Our target is the damage-inducible protein DinB from Bacteroidota, with this sequence: MILQYLMQEFEHEVESSRKLLQAIPEKDLGYKPSATSWTMGELAQHIATIYYWYVGTYTQDVYDMATDQLESGDTNDIKETLSLFESNVKKARTALKSLTEDKLQDNWTMKVGERIVLGPMPRGIVARGFLFNHIYHHRGEMIVYLRATGNKVPGMYGPTYEDSKKG

The nanobody we start from is: QVQLQESGGGLVQAGGSLRLSCAASRSPAYIAANNWYRQPPGMQRELVATITSDGSTNYADSVKGRFTISRDRARNTVYLQMNSLKPEDTGVYYCNAVRDIPGFGVSYDYWGQGTQVTVSS

Every structure and every effect on binding here is a computed best guess, and none has been measured.

We begin with S27G, in the binder's CDR1, numbering sequentially along each chain. The serine hydrogen-bonds to S72, in a target loop, through both backbone and side chain. Judged against the starting design, S27G confers no real change in predicted binding, so the start remains the running best. Glycine only grazes target E71 and S72, which suggests that the serine's bonds contribute little here.

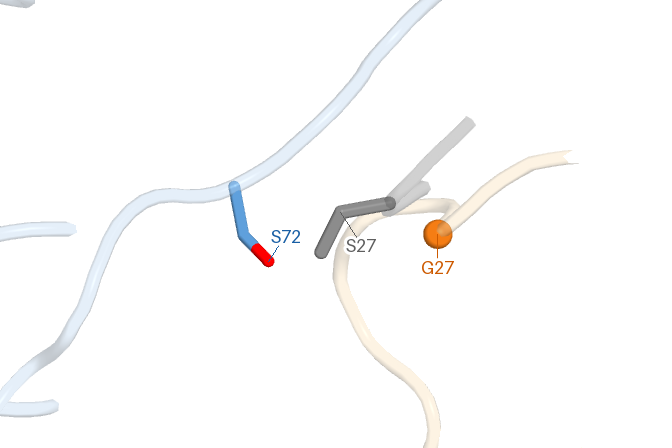
S27G beside target S72, with the old side chain in gray, the new in orange and the target's residues in blue. These views use one predicted model apiece and draw its polar contacts as dashes; the description keeps to bonds found in a majority of the models.

Next is A29P. This CDR1 alanine rests against target L70 and S72 and shares a backbone hydrogen bond with L70. The mutation seems to enhance predicted affinity, and we keep it. Proline cannot donate that bond, but it lies along target L70, E71 and S72. Elsewhere, binder Q1 reaches target T67 and Q69, binder R26 gains a salt bridge with target D68, and binder Y30 leaves target L70. The proline may stiffen CDR1 in a useful shape.

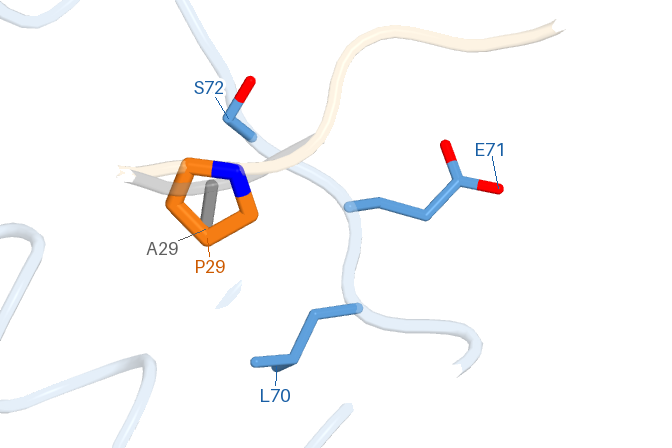
A29P with target L70, E71 and S72.

A32G removes a CDR1 methyl group that has no lasting contact with the target. Put simply, this binder is predicted to stick about as before, and the running best stays. Glycine makes no contact either, which probably explains the indifference.

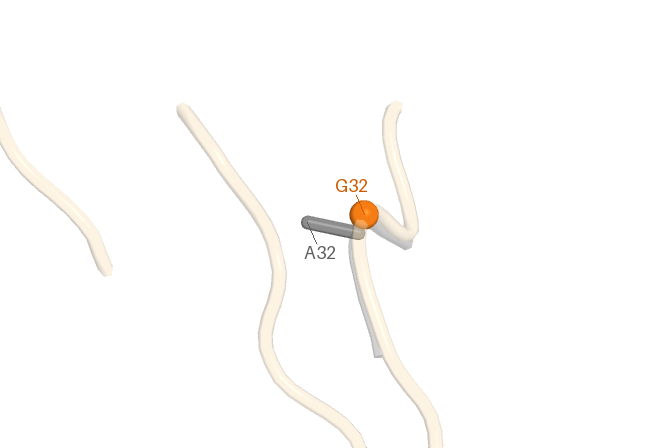
A32G, with no target residue near enough to draw.

Now take Y30K, S107D and Y108I together. In CDR1, Y30 hydrogen-bonds to target H46 and sits against the helical residues H46, T49 and W53. In CDR3, the S107 backbone bonds to target R115, and Y108 covers target A66 and V112. The computed verdict is a large loss, and we drop the variant. It has no reliable modelled placement. Trading away two aromatic rings while adding charges could be costly, but we cannot divide the blame.

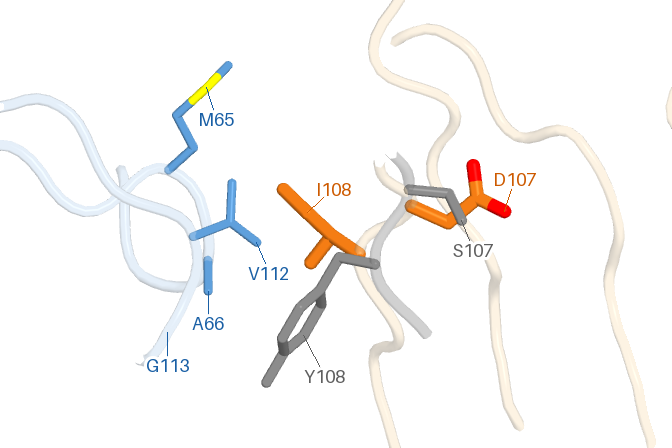
Y108I and S107D with target M65, A66, V112 and G113.

A32G returns, alongside S53K in CDR2 and G103T in CDR3. None of the old residues touches the target consistently. Introduced into the running best, the trio produces a gain in predicted binding, and all three carry forward. K53 forms a salt bridge with E42 on a target helix, T103 brushes target H134, and G32 stays out of contact. The charge pair is a plausible contributor, though no variant isolates it.

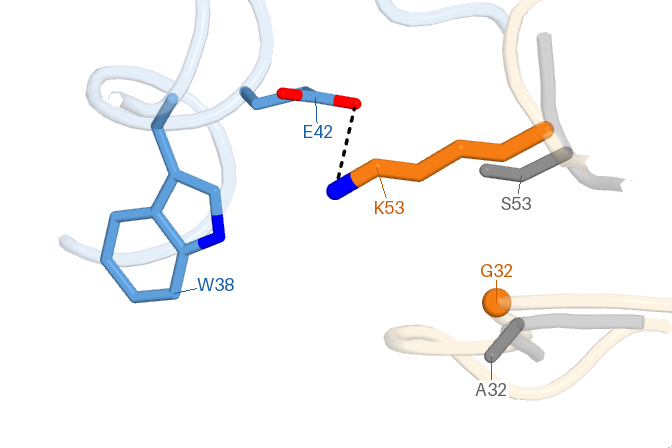
S53K and A32G with target W38 and E42.

P28V replaces a CDR1 proline that lightly touches target L70 and S72. Judged against the running best, it confers diminished predicted binding, so proline stays. Valine just grazes target S72, and binder S27 loses its backbone bonds to that residue. The loop presumably shifts, although those lost bonds need not be the cause.

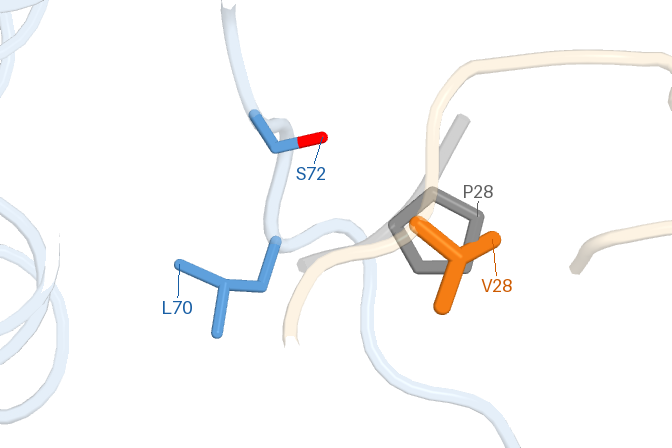
P28V with target L70 and S72.

The next variant combines P28V with S56R and V106L. S56, in CDR2, has no steady partner, while V106, in CDR3, leans on the target's strand residues V112 and R115. The combination seems to leave predicted affinity intact, and it is not adopted. V28 again grazes target S72, R56 finds no partner, and L106 keeps only target R115. One or both companions apparently offset the valine, but the contacts do not show how.

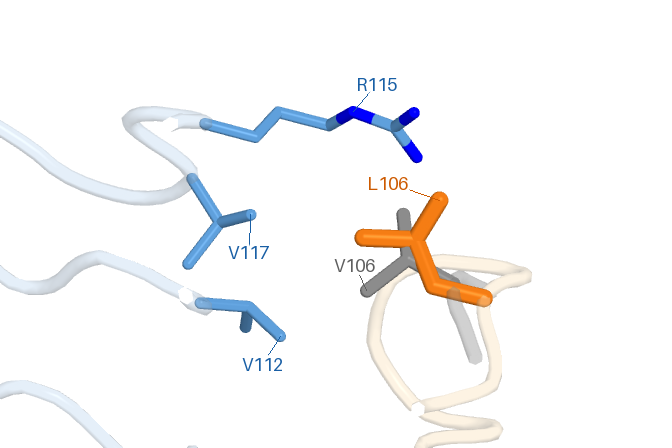
V106L with target V112, R115 and V117.

P28Y puts a large aromatic in place of that same proline beside target L70 and S72. Put simply, the binder is expected to stick less tightly, and we set it aside. The Y28 backbone bonds to target S72, binder S27 swaps its own backbone bonds for a side-chain bond to the S72 backbone, and binder T103 meets target F130. Those gains evidently fall short, perhaps because tyrosine changes how the loop sits.

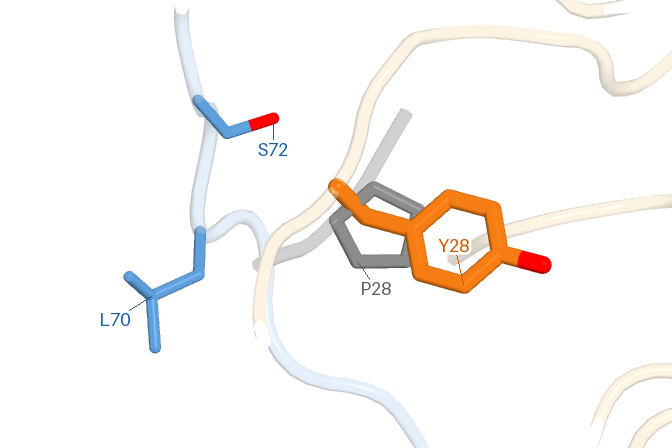
P28Y with target L70 and S72.

Consider S27D, K53R and Y108H. The old residues respectively bond to target S72, pair with target E42, and cover target A66 and V112. The computed verdict is a loss, so none is kept. Yet each replacement retains its partners, and R53 even adds packing against E42. The contacts leave this result unexplained.

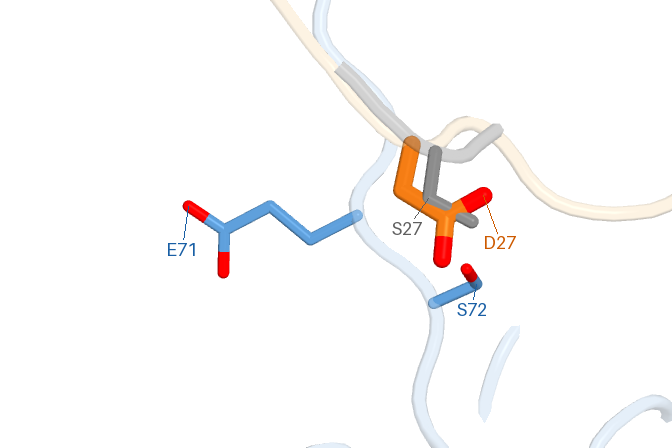
S27D with target E71 and S72.

Now P28V and V106L come with D109H. P28 skims target L70 and S72, V106 meets target V112 and R115, and D109, in CDR3, has no regular contact. Introduced into the running best, these mutations produce a predicted gain, and we keep all three. V28 grazes target S72, L106 rests on target R115, and H109 has no steady partner. Binder S27 again loses its backbone bonds, but binder R26, Y30 and R99 gain contacts with target Q69, L70 and M65, respectively. Since the same pair was neutral with S56R, H109 may help indirectly, perhaps by removing a negative charge.

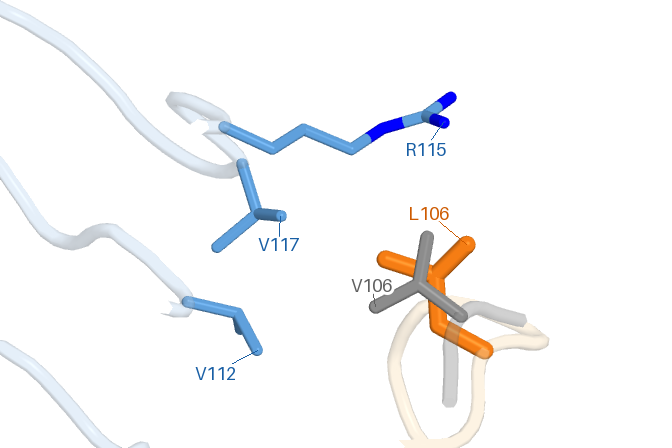
V106L shown against target V112, R115 and V117.

V28P restores the proline where valine lightly touches target S72. Judged against the running best, it confers greatly diminished predicted binding, so valine stays. Proline skims target L70 and S72, and some earlier contacts return, but those just gained by binder R26, Y30 and R99 disappear. Position 28 seems to act through loop shape, with a preference that depends on the rest of the binder.

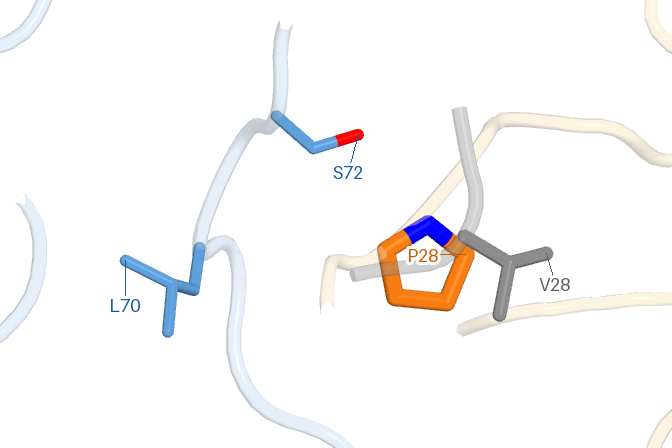
V28P with target L70 and S72.

Y30F removes the hydroxyl from a tyrosine that bonds to target H46 and lies against H46, T49, W53 and L70. It seems to enhance predicted affinity, giving us a new running best. F30 nestles against target Q45, T49, L70 and S72, with a backbone bond to S72, while binder T103 picks up target W53. A few contacts from binder R26, S27 and F104 lapse. Without a hydroxyl to satisfy, the ring may settle better between the target's helix and loop.

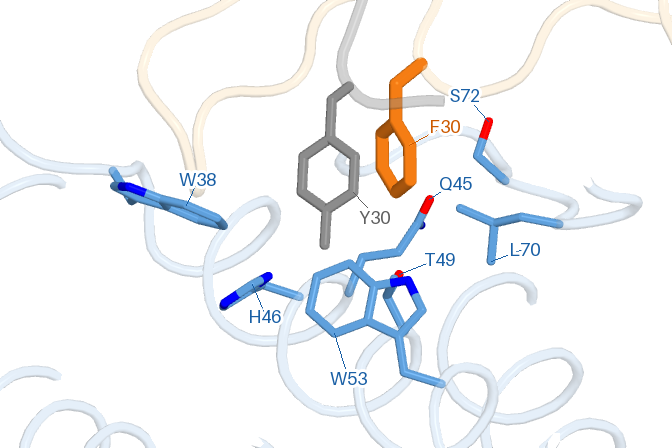
Y30F among target W38, Q45, H46, T49, W53, L70 and S72.

R99V changes a CDR3 arginine that forms a salt bridge with target D68, rests on target M65 and bonds to its backbone. Put simply, the binder is predicted to stick far less tightly, and arginine stays. No trustworthy arrangement of the complex emerges. Short, uncharged valine presumably cannot replace either the reach or the polar bonds.

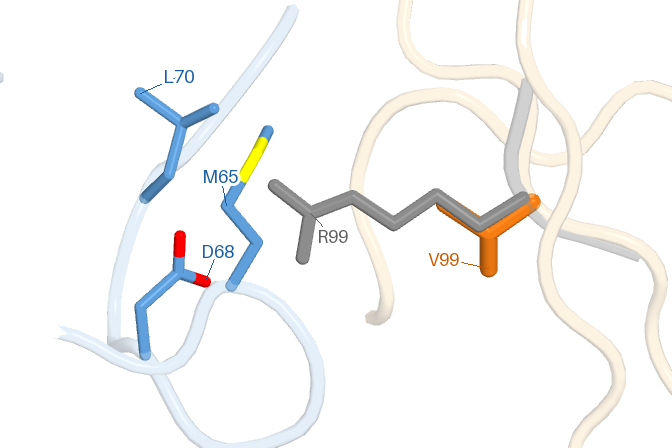
R99V laid onto the earlier design's pose, with target M65, D68 and L70.

Next come R26K, P102G and Y108S. In CDR1, R26 lies against target Q69 and bonds to the L70 backbone. In CDR3, P102 sits on target W38, and Y108 covers target A66 and V112. The computed verdict is a large loss, and we discard the variant. Its position on the target is uncertain. Stripping two rings from CDR3 may cost packing and rigidity, but any of the three mutations could be responsible.

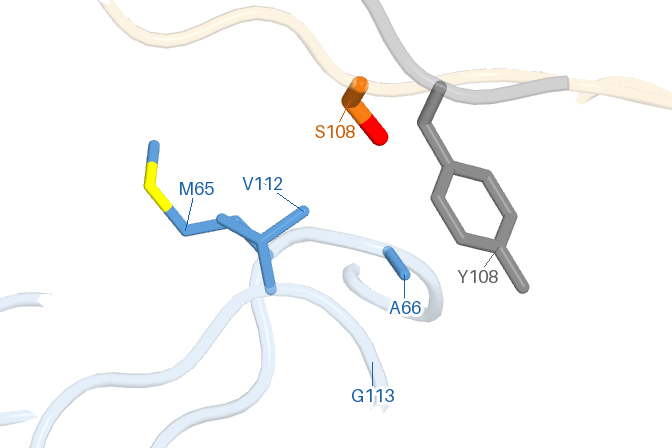
Y108S with target M65, A66, V112 and G113.

F104I alters a CDR3 ring surrounded by target M65, M110, V117 and F130. Introduced into the running best, it produces a loss in predicted binding and is not kept. Isoleucine retains only target V117, and binder R99 stops packing against target M65. This hydrophobic patch probably needs the size and flat shape of the ring.

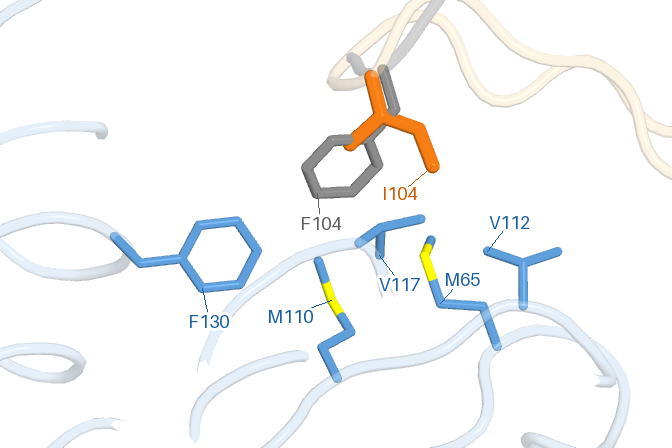
F104I with target M65, M110, V112, V117 and F130.

F30M substitutes a flexible chain for the ring that meets target Q45, T49, L70 and S72. Judged against the running best, it confers sharply diminished predicted binding, so phenylalanine stays. Methionine merely brushes target S72, and binder R99 and T103 lose their packing against target M65 and W53. A rigid ring here may support both binder loops.

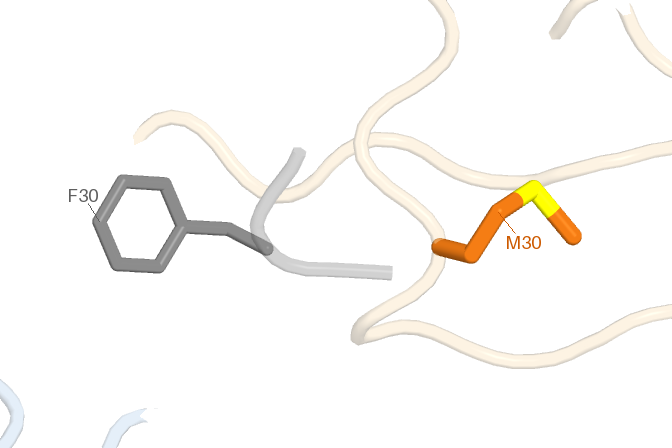
F30M with the old binder laid onto the new pose and no target residue near enough to draw.

The best design overall carries P28V, A29P, Y30F, A32G, S53K, G103T, V106L and D109H, and is predicted to bind far better than the start. Its sequence is: QVQLQESGGGLVQAGGSLRLSCAASRSVPFIGANNWYRQPPGMQRELVATITKDGSTNYADSVKGRFTISRDRARNTVYLQMNSLKPEDTGVYYCNAVRDIPTFGLSYHYWGQGTQVTVSS

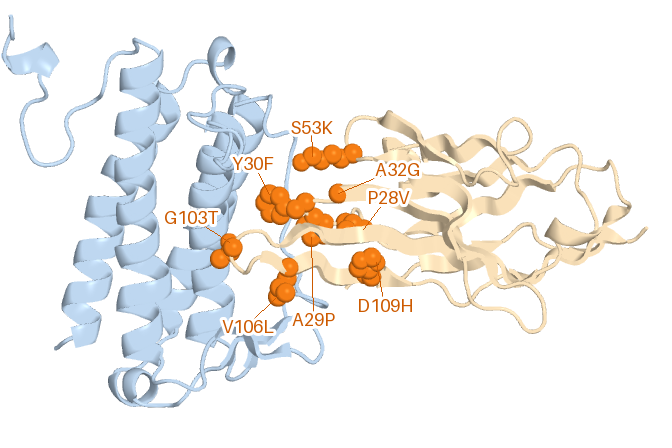
The whole final complex, with the target pale blue, the binder pale orange and side chains that differ from the start as orange spheres.

So what does this target want? The predictions favor a binder with phenylalanine at 30, between the target's helix and its L70 loop, another at 104, in the patch around target M110 and F130, and arginine at 99, engaging target M65 and D68. They favor proline at 29, and valine at 28 only in company, here with L106 and H109. Binder R26, P102 and Y108 look worth preserving, though they were changed only in groups. K53 and T103 also arrived in a group, and the K53 salt bridge is not among the final contacts.

The predictions argue against replacing the rings at 30 and 104 with aliphatic chains, or the arginine at 99 with a short nonpolar one. They also caution against preserving every hydrogen bond, since both A29P and Y30F give one up and still improve modelled binding.